Substitutions in a minibinder against a winged helix DNA-binding protein

The target was a winged helix DNA-binding protein from Actinomycetota, or possibly one domain of it.

Target sequence: MSDADRHPLADLDETVHQRARLGILAVLVEHEEADFTRLKRALGLTDGNLGRHLEVLVDAGHVELRKGSDGRRARTWARITPQGERALAAEVDLLRRLLRLSDPPRPAEPSHTRGEHR

Starting minibinder sequence: DDDFEFTARIWNFALSRWRRARAAGSARSLRDFRRSFRRTIRRLRRSGSSRRRRRAAFILEVFLLLSAA

Here is the predicted structure of the unmutated complex.
Amino acid sequence: MSDADRHPLADLDETVHQRARLGILAVLVEHEEADFTRLKRALGLTDGNLGRHLEVLVDAGHVELRKGSDGRRARTWARITPQGERALAAEVDLLRRLLRLSDPPRPAEPSHTRGEHR
Amino acid sequence: DDDFEFTARIWNFALSRWRRARAAGSARSLRDFRRSFRRTIRRLRRSGSSRRRRRAAFILEVFLLLSAA
């Protein structure tokens, strides 16, 4: 059995590969930081669901929480860490390759871990 | 805050489209959804694209990946 035929899903990061957690990380990569209420509304989550997913991401070191941002109101802010950014990028690259396996192959483009634009 | 609201609109639009394609319940509707999103992502990422377009492409790509899982 050749390892070259290994199923791409075997490398998925279960901490990142979850709908709500992917959404949290994707929003935070764009904005670096967002407060709890904005994340909840943007992603259509309940307080409990968002809180639980943030806990998982904090425990994994992908997100940091802080409180009391500008002194206007007590708020909880979430920020993506460099480790979280790398974990999201790795997940996106892996799934990107999975989707390309569904398309006819192009002989001019080798597959890599690079998922960057051209 | 307009930038965050833009991101939320992109995410919610993608979610609505995905839910509709999934509710149709056919492999064709999901394939059409994925094909359409892939095409849009490529267009948004063309050379010289704005920061806002690249961010929208990323959000749509995350959603496309969710539909594969």
């Amino acid at each position: 059995m050749s390892d070259a035929d290994r199923h791409p899903l075997a490398d998925l990061d279960e901490t990142v590969h979850q709908r709500a957690r992917l959404g949290i990380l994707a929003v935070l990569v764009e904005h670096e930081e967002a407060d709890f209420t904005r994340l909840k509304r943007a992603l259509g989550l309940t307080d409990g669901n968002l809180g639980r997913h943030l806990e998982v991401l904090v425990d994994a070191g992908h997100v940091e929480l802080r409180k009391g941002s500008d002194g206007r109101r007590a708020r909880t802010w979430a920020r993506i860490t460099p480790q979280g950014e790398r974990a999201l990028a790795a997940e996106v690259d892996l799934l990107r390759r999975l989707l390309r396996l569904s398309d006819p192959p192009r002989p001019a483009e080798p597959s890599h871990t690079r998922g960057e634009h051209r | 805050d307009d930038d965050f609201e833009f991101t939320a609109r992109i995410w919610n639009f993608a979610l609505s489209r995905w839910r509709r394609a999934r509710a149709a319940g056919s492999a064709r509707s999901l394939r059409d959804f994925r094909r359409s999103f892939r095409r849009t992502i490529r267009r948004l990422r063309r050379s010289g694209s704005s920061r806002r377009r690249r961010r929208a492409a990323f959000i749509l790509e995350v959603f496309l990946l969710l539909s594969a899982a």

All structures and outcomes here were computed rather than measured, so every statement about binding is a prediction from a modeled interface.

Round 1 applied D3E/L15M/A69S to the starting binder and was predicted to improve binding. At the binder's C-terminus, A69 had only grazed target H17, whereas S69, with its added hydroxyl, lay against that histidine and hydrogen-bonded to it. In helix 1, M15 made closer contact with target R19 than leucine had, while position 3 still just brushed target H31. No single substitution could be credited, and all three were carried into the running best.

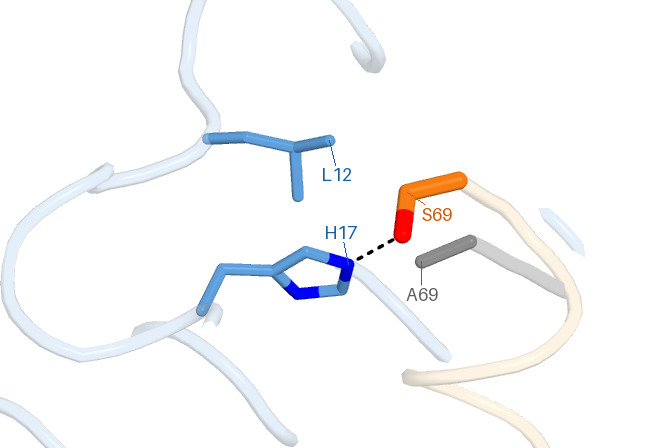
A69S beside target L12 and H17, with the old side chain in gray, the new one in orange and target residues in blue. In every panel, a dashed line is a polar contact in that particular model; the text counts only contacts that most of the models share.

In round 2, L65N was predicted to destabilize the complex severely. Binder L65, in helix 3, had nestled among target H17, L22, E91 and L95, and the asparagine variant could not be placed on the target with confidence. A polar amide probably gained too little beside those leucines to repay the cost of leaving water. L65 stayed.

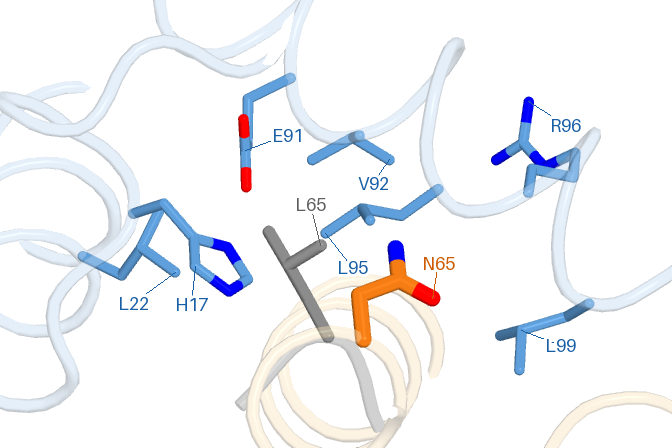
L65N with target H17, L22, E91, V92, L95, R96 and L99.

Round 3 tried A8F/N12V/L66N, which was expected to be a much weaker binder and was dropped. In the running best, binder A8 sat against target A42, binder N12 hydrogen-bonded to that alanine's backbone, and binder L66 rested on target R19 and L22. The variant had no reliable binding arrangement. Crowding at position 8, a lost hydrogen bond at 12 and added polarity at 66 were all plausible causes that could not be separated.

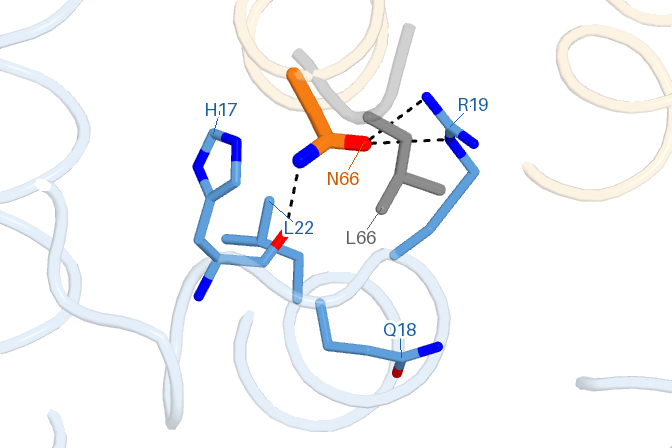
L66N near target H17, Q18, R19 and L22.

L66I, in round 4, was predicted to improve binding greatly and entered the running best. This helix 3 residue contacted target R19 and L22 both before and after, so its partners did not explain the gain. Isoleucine is as large as leucine and similarly hydrophobic but branches closer to the backbone, a shape that may have fitted this surface more snugly.

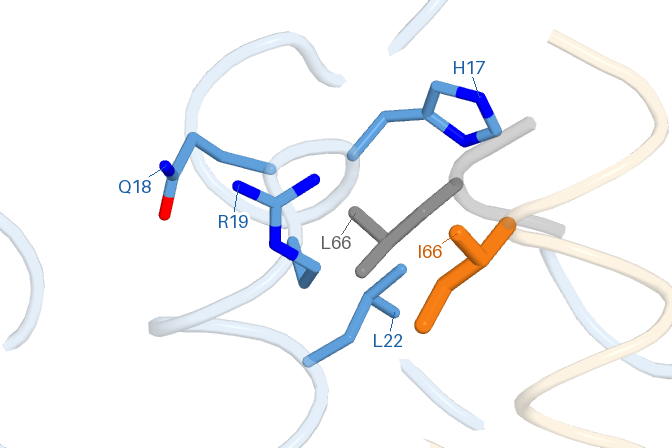
L66I near target H17, Q18, R19 and L22.

Round 5 combined E5R/A8M/R55G and was predicted to impair binding badly. Binder E5 had formed a salt bridge with target R38, and binder A8 had touched target A42. Binder R55 had lain along target E30 and H31, holding E30 through a salt bridge and a hydrogen bond to its backbone. No dependable model of the new complex emerged. Charge reversal at 5, extra bulk at 8 or the loss of the side chain at 55 could each have contributed. None was kept.

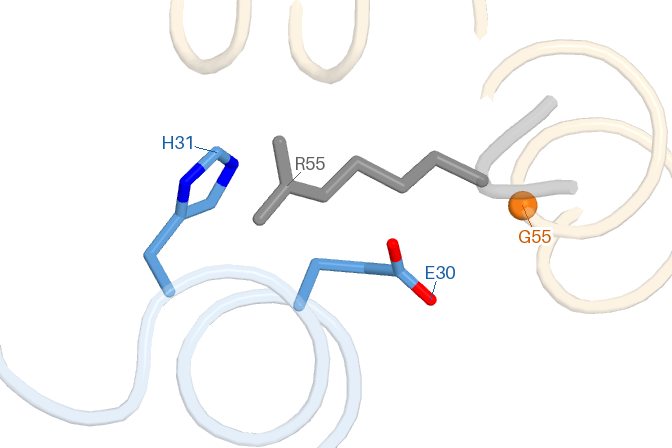
R55G alongside target E30 and H31.

With F13S/F37V, round 6 gave what was expected to be a far weaker binder, and the running best stood. Neither binder position, in helices 1 and 2 respectively, held a lasting contact with the target before or after. Yet the binder shifted, its L65 losing contact with target H17 and its I59 meeting target A26. The phenylalanines may have supported the binder's own fold, so that smaller side chains disturbed the interface indirectly.

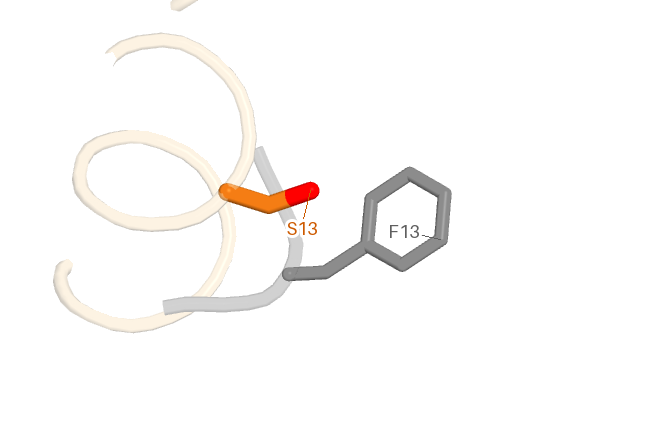
F13S, with no target residue near enough to be drawn.

A large destabilization of the complex was predicted for R22K/F58P in round 7, and the pair was discarded. Binder F58 had covered target A26, V29, E30 and L88, while binder R22 had sat near the like charge of target R19. The variant's position on the target was uncertain. Lysine preserved the charge, whereas proline removed an aromatic ring and could have distorted helix 3. That made F58P the likelier cause, though this round did not isolate it.

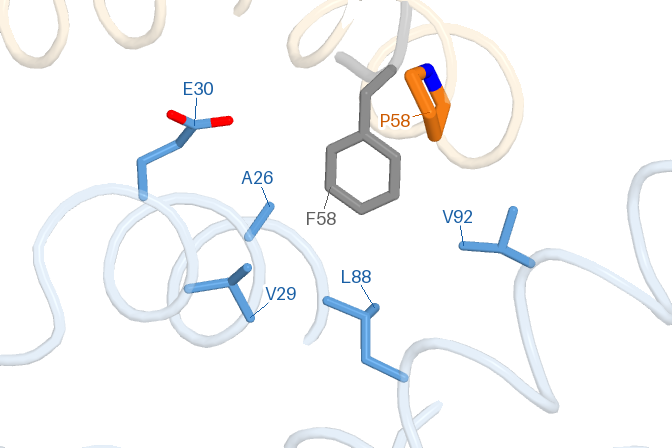
F58P with target A26, V29, E30, L88 and V92.

Round 8 tested F58T alone, and it was predicted to impair binding sharply. Threonine hydrogen-bonded to target E30 but gave up the ring's packing against target A26, V29, E30 and L88. Elsewhere, binder D1 gained a salt bridge with target R38. These polar gains apparently could not replace broad coverage of a mostly nonpolar patch, and F58 was retained.

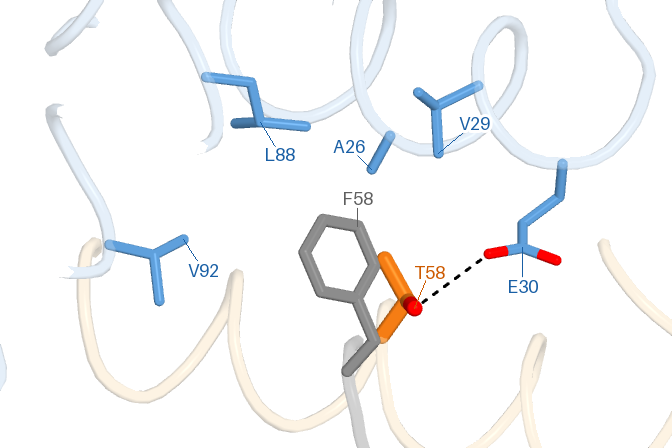
F58T with target A26, V29, E30, L88 and V92.

The L65F variant of round 9 was expected to be a much weaker binder and was set aside. Leucine had fitted among target H17, L22, E91 and L95, but with phenylalanine the binder found no convincing placement. Taken with L65N, this suggested that the site selected for shape as well as hydrophobicity, and that a rigid ring was too bulky for it.

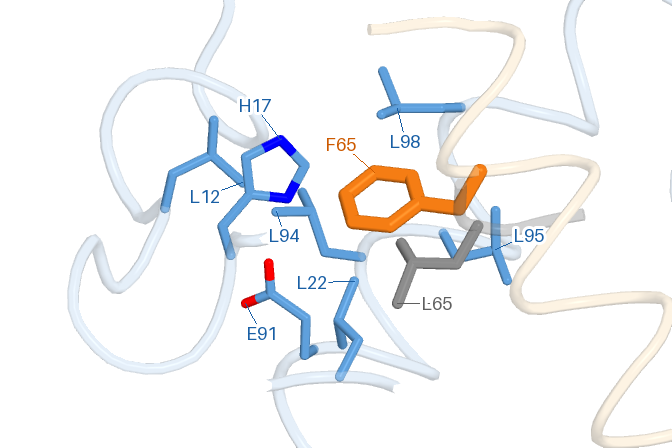
L65F among target L12, H17, L22, E91, L94, L95 and L98.

In round 10, W18L left predicted binding essentially unchanged. The tryptophan, in helix 1, only skimmed target R19 in the running best, and leucine made no persistent contact. Despite its size, the ring seemed to contribute little from there. The running best kept W18.

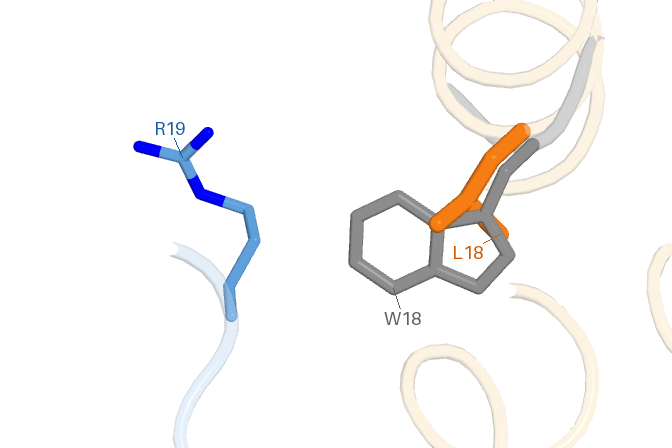
W18L next to target R19.

Round 11 introduced R55N, which was predicted to destabilize the complex greatly and was not adopted. Asparagine still touched target E30 but lost the salt bridge, the hydrogen bond to the E30 backbone and the contact with target H31. Binder R51 picked up a hydrogen bond to that backbone, evidently without making up the loss. A short, neutral side chain seemed unable to do arginine's several jobs.

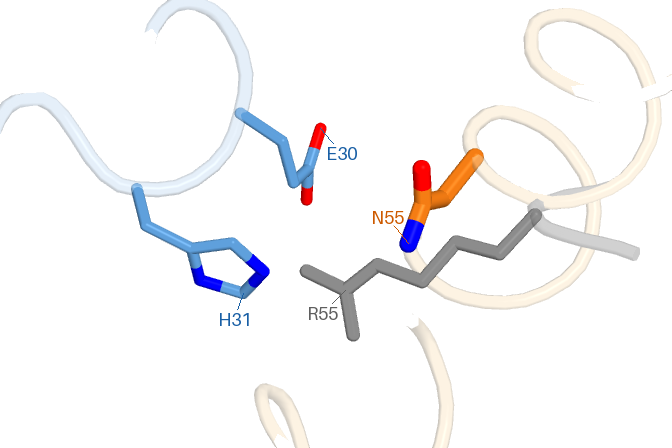
R55N alongside target E30 and H31.

R55K followed in round 12 and was predicted to impair binding heavily. Lysine kept the positive charge and still lay against target E30, yet it formed neither the salt bridge nor the backbone hydrogen bond, and it missed target H31. Charge alone therefore appeared insufficient. Arginine's longer reach and flat guanidinium group, which donates hydrogen bonds in several directions, probably let it engage side chain and backbone together. R55 remained.

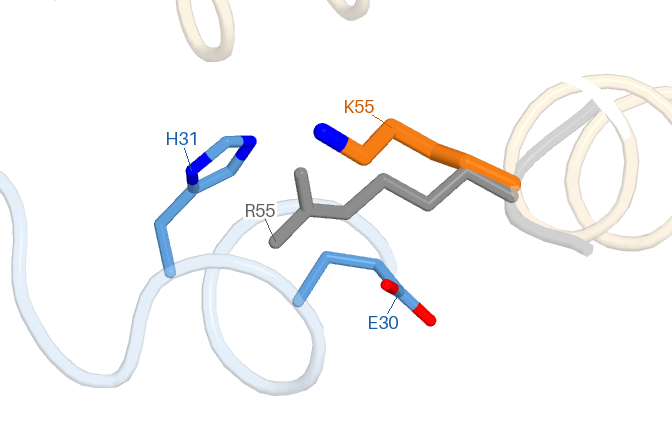
R55K alongside target E30 and H31.

Round 13 made the binder substitutions N12Q/R38Q, which were predicted to stabilize the complex. Binder N12 had hydrogen-bonded to the backbone of target A42, and the longer glutamine reached the backbone of target R41 as well. In helix 2, binder R38 had leaned on target L101, whereas Q38 only brushed target L99 and D103. The wider hydrogen bonding offered a plausible explanation, but neither substitution was tested alone. Both joined the running best.

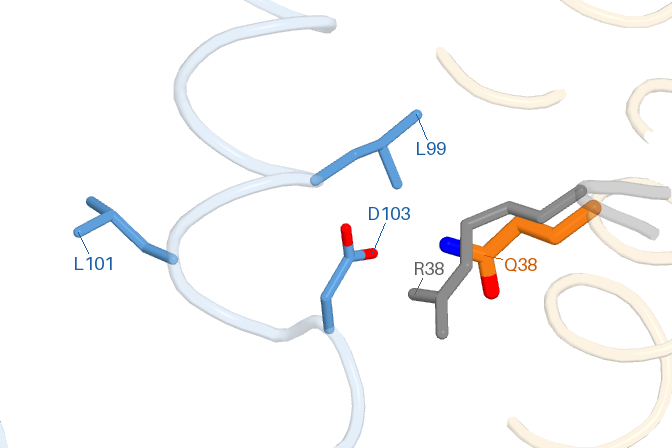
Binder R38Q near target L99, L101 and D103.

For D32R, in round 14, predicted binding was about the same, and the substitution was not carried forward. This helix 2 position had no consistent target partner as either aspartate or arginine, which was probably why even a charge reversal made so little difference.

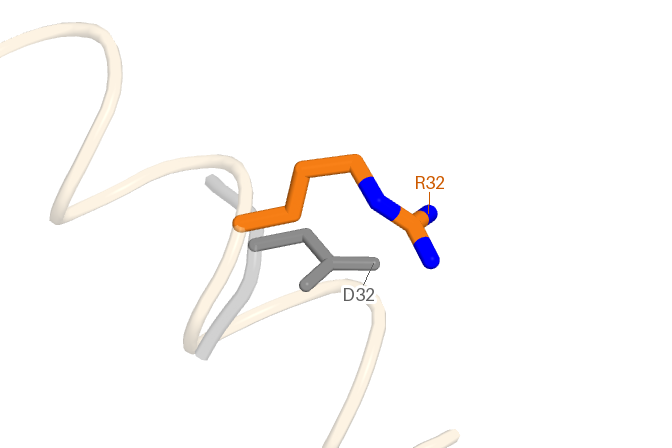
D32R, with no target residue close enough to appear.

Round 15 tried R34V, and the result was expected to be a far weaker binder. Neither side chain at this helix 2 position engaged the target steadily. Elsewhere, binder L64 lost its packing with target L99, as did binder S69 with target H17, while other contacts appeared, including binder L65 with target R96. These mixed changes did not clearly explain the outcome, although valine's low helix propensity may have unsettled the fold. R34 was kept.

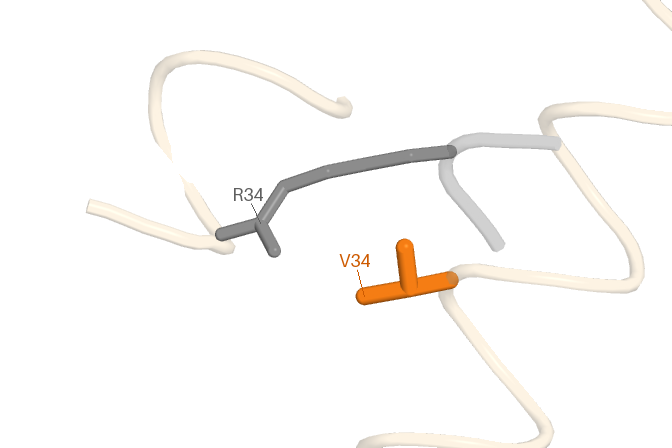
R34V, with no target residue within drawing distance.

In round 16, R22E was predicted to have no appreciable effect on binding and was not taken up. Binder R22, in helix 1, by then had no stable target contact, and glutamate created a salt bridge with target R19. However, binder L64 lost contact with target L99, and binder I66 with target L22. The lost packing may have offset the new charge pair, or the salt bridge may have been worth little in competition with water.

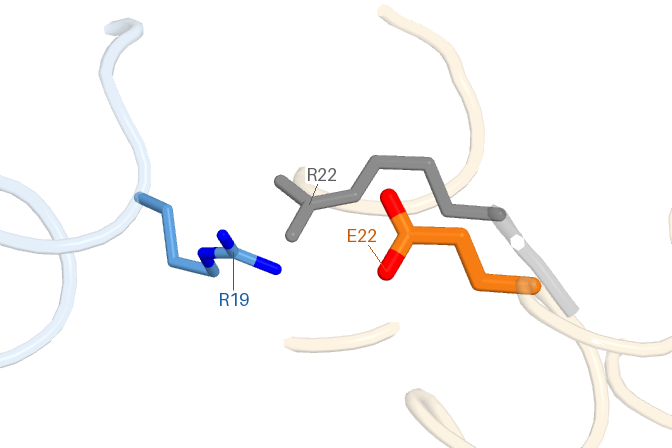
R22E next to target R19.

The best design overall was the running best from round 13, carrying D3E/N12Q/L15M/R38Q/L66I/A69S. It was expected to be a much stronger binder than the starting design, and its interface was modeled with confidence.

Final sequence: DDEFEFTARIWQFAMSRWRRARAAGSARSLRDFRRSFQRTIRRLRRSGSSRRRRRAAFILEVFLLISAS

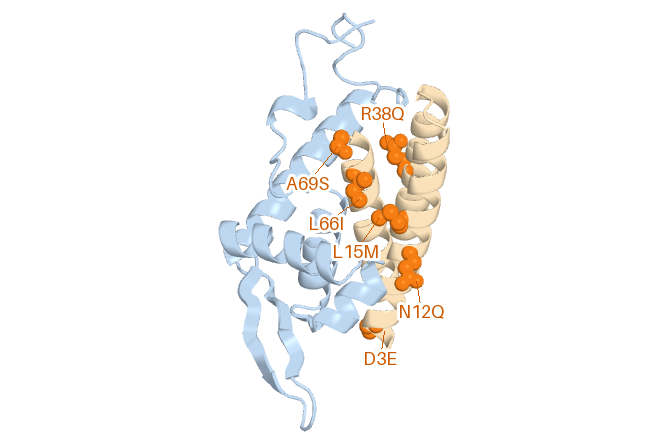
The whole final complex, with the target in pale blue, the binder in pale orange and the side chains that differ from the start as orange spheres.

Against this target, the predictions favored an interface anchored by binder helix 3. They preferred a large hydrophobic side chain, phenylalanine, at position 58 over target A26 and L88, leucine at 65 among target H17, L22, E91 and L95, and isoleucine at 66 against target R19 and L22. Position 55 called for arginine to hold both the side chain and backbone of target E30.

In helix 1, the final model placed binder F4 against target V27, H31, A34, R38 and A42, binder W11 against target G23 and L43, and the small binder A8 against target A42. Acidic binder residues 1 and 5 paired with target R38. None of these was varied alone. Glutamine at 12, reaching the backbone of target R41 and A42, and serine at the terminal position 69, beside target H17, were favored only as parts of combined substitutions.

The predictions argued against asparagine or phenylalanine at 65, threonine at 58, and even a conservative lysine at 55. They also disfavored F13S/F37V and R34V, away from the contact surface, where the original residues may have supported the binder's fold. New polar contacts brought no predicted advantage when they came at the expense of helix 3 packing.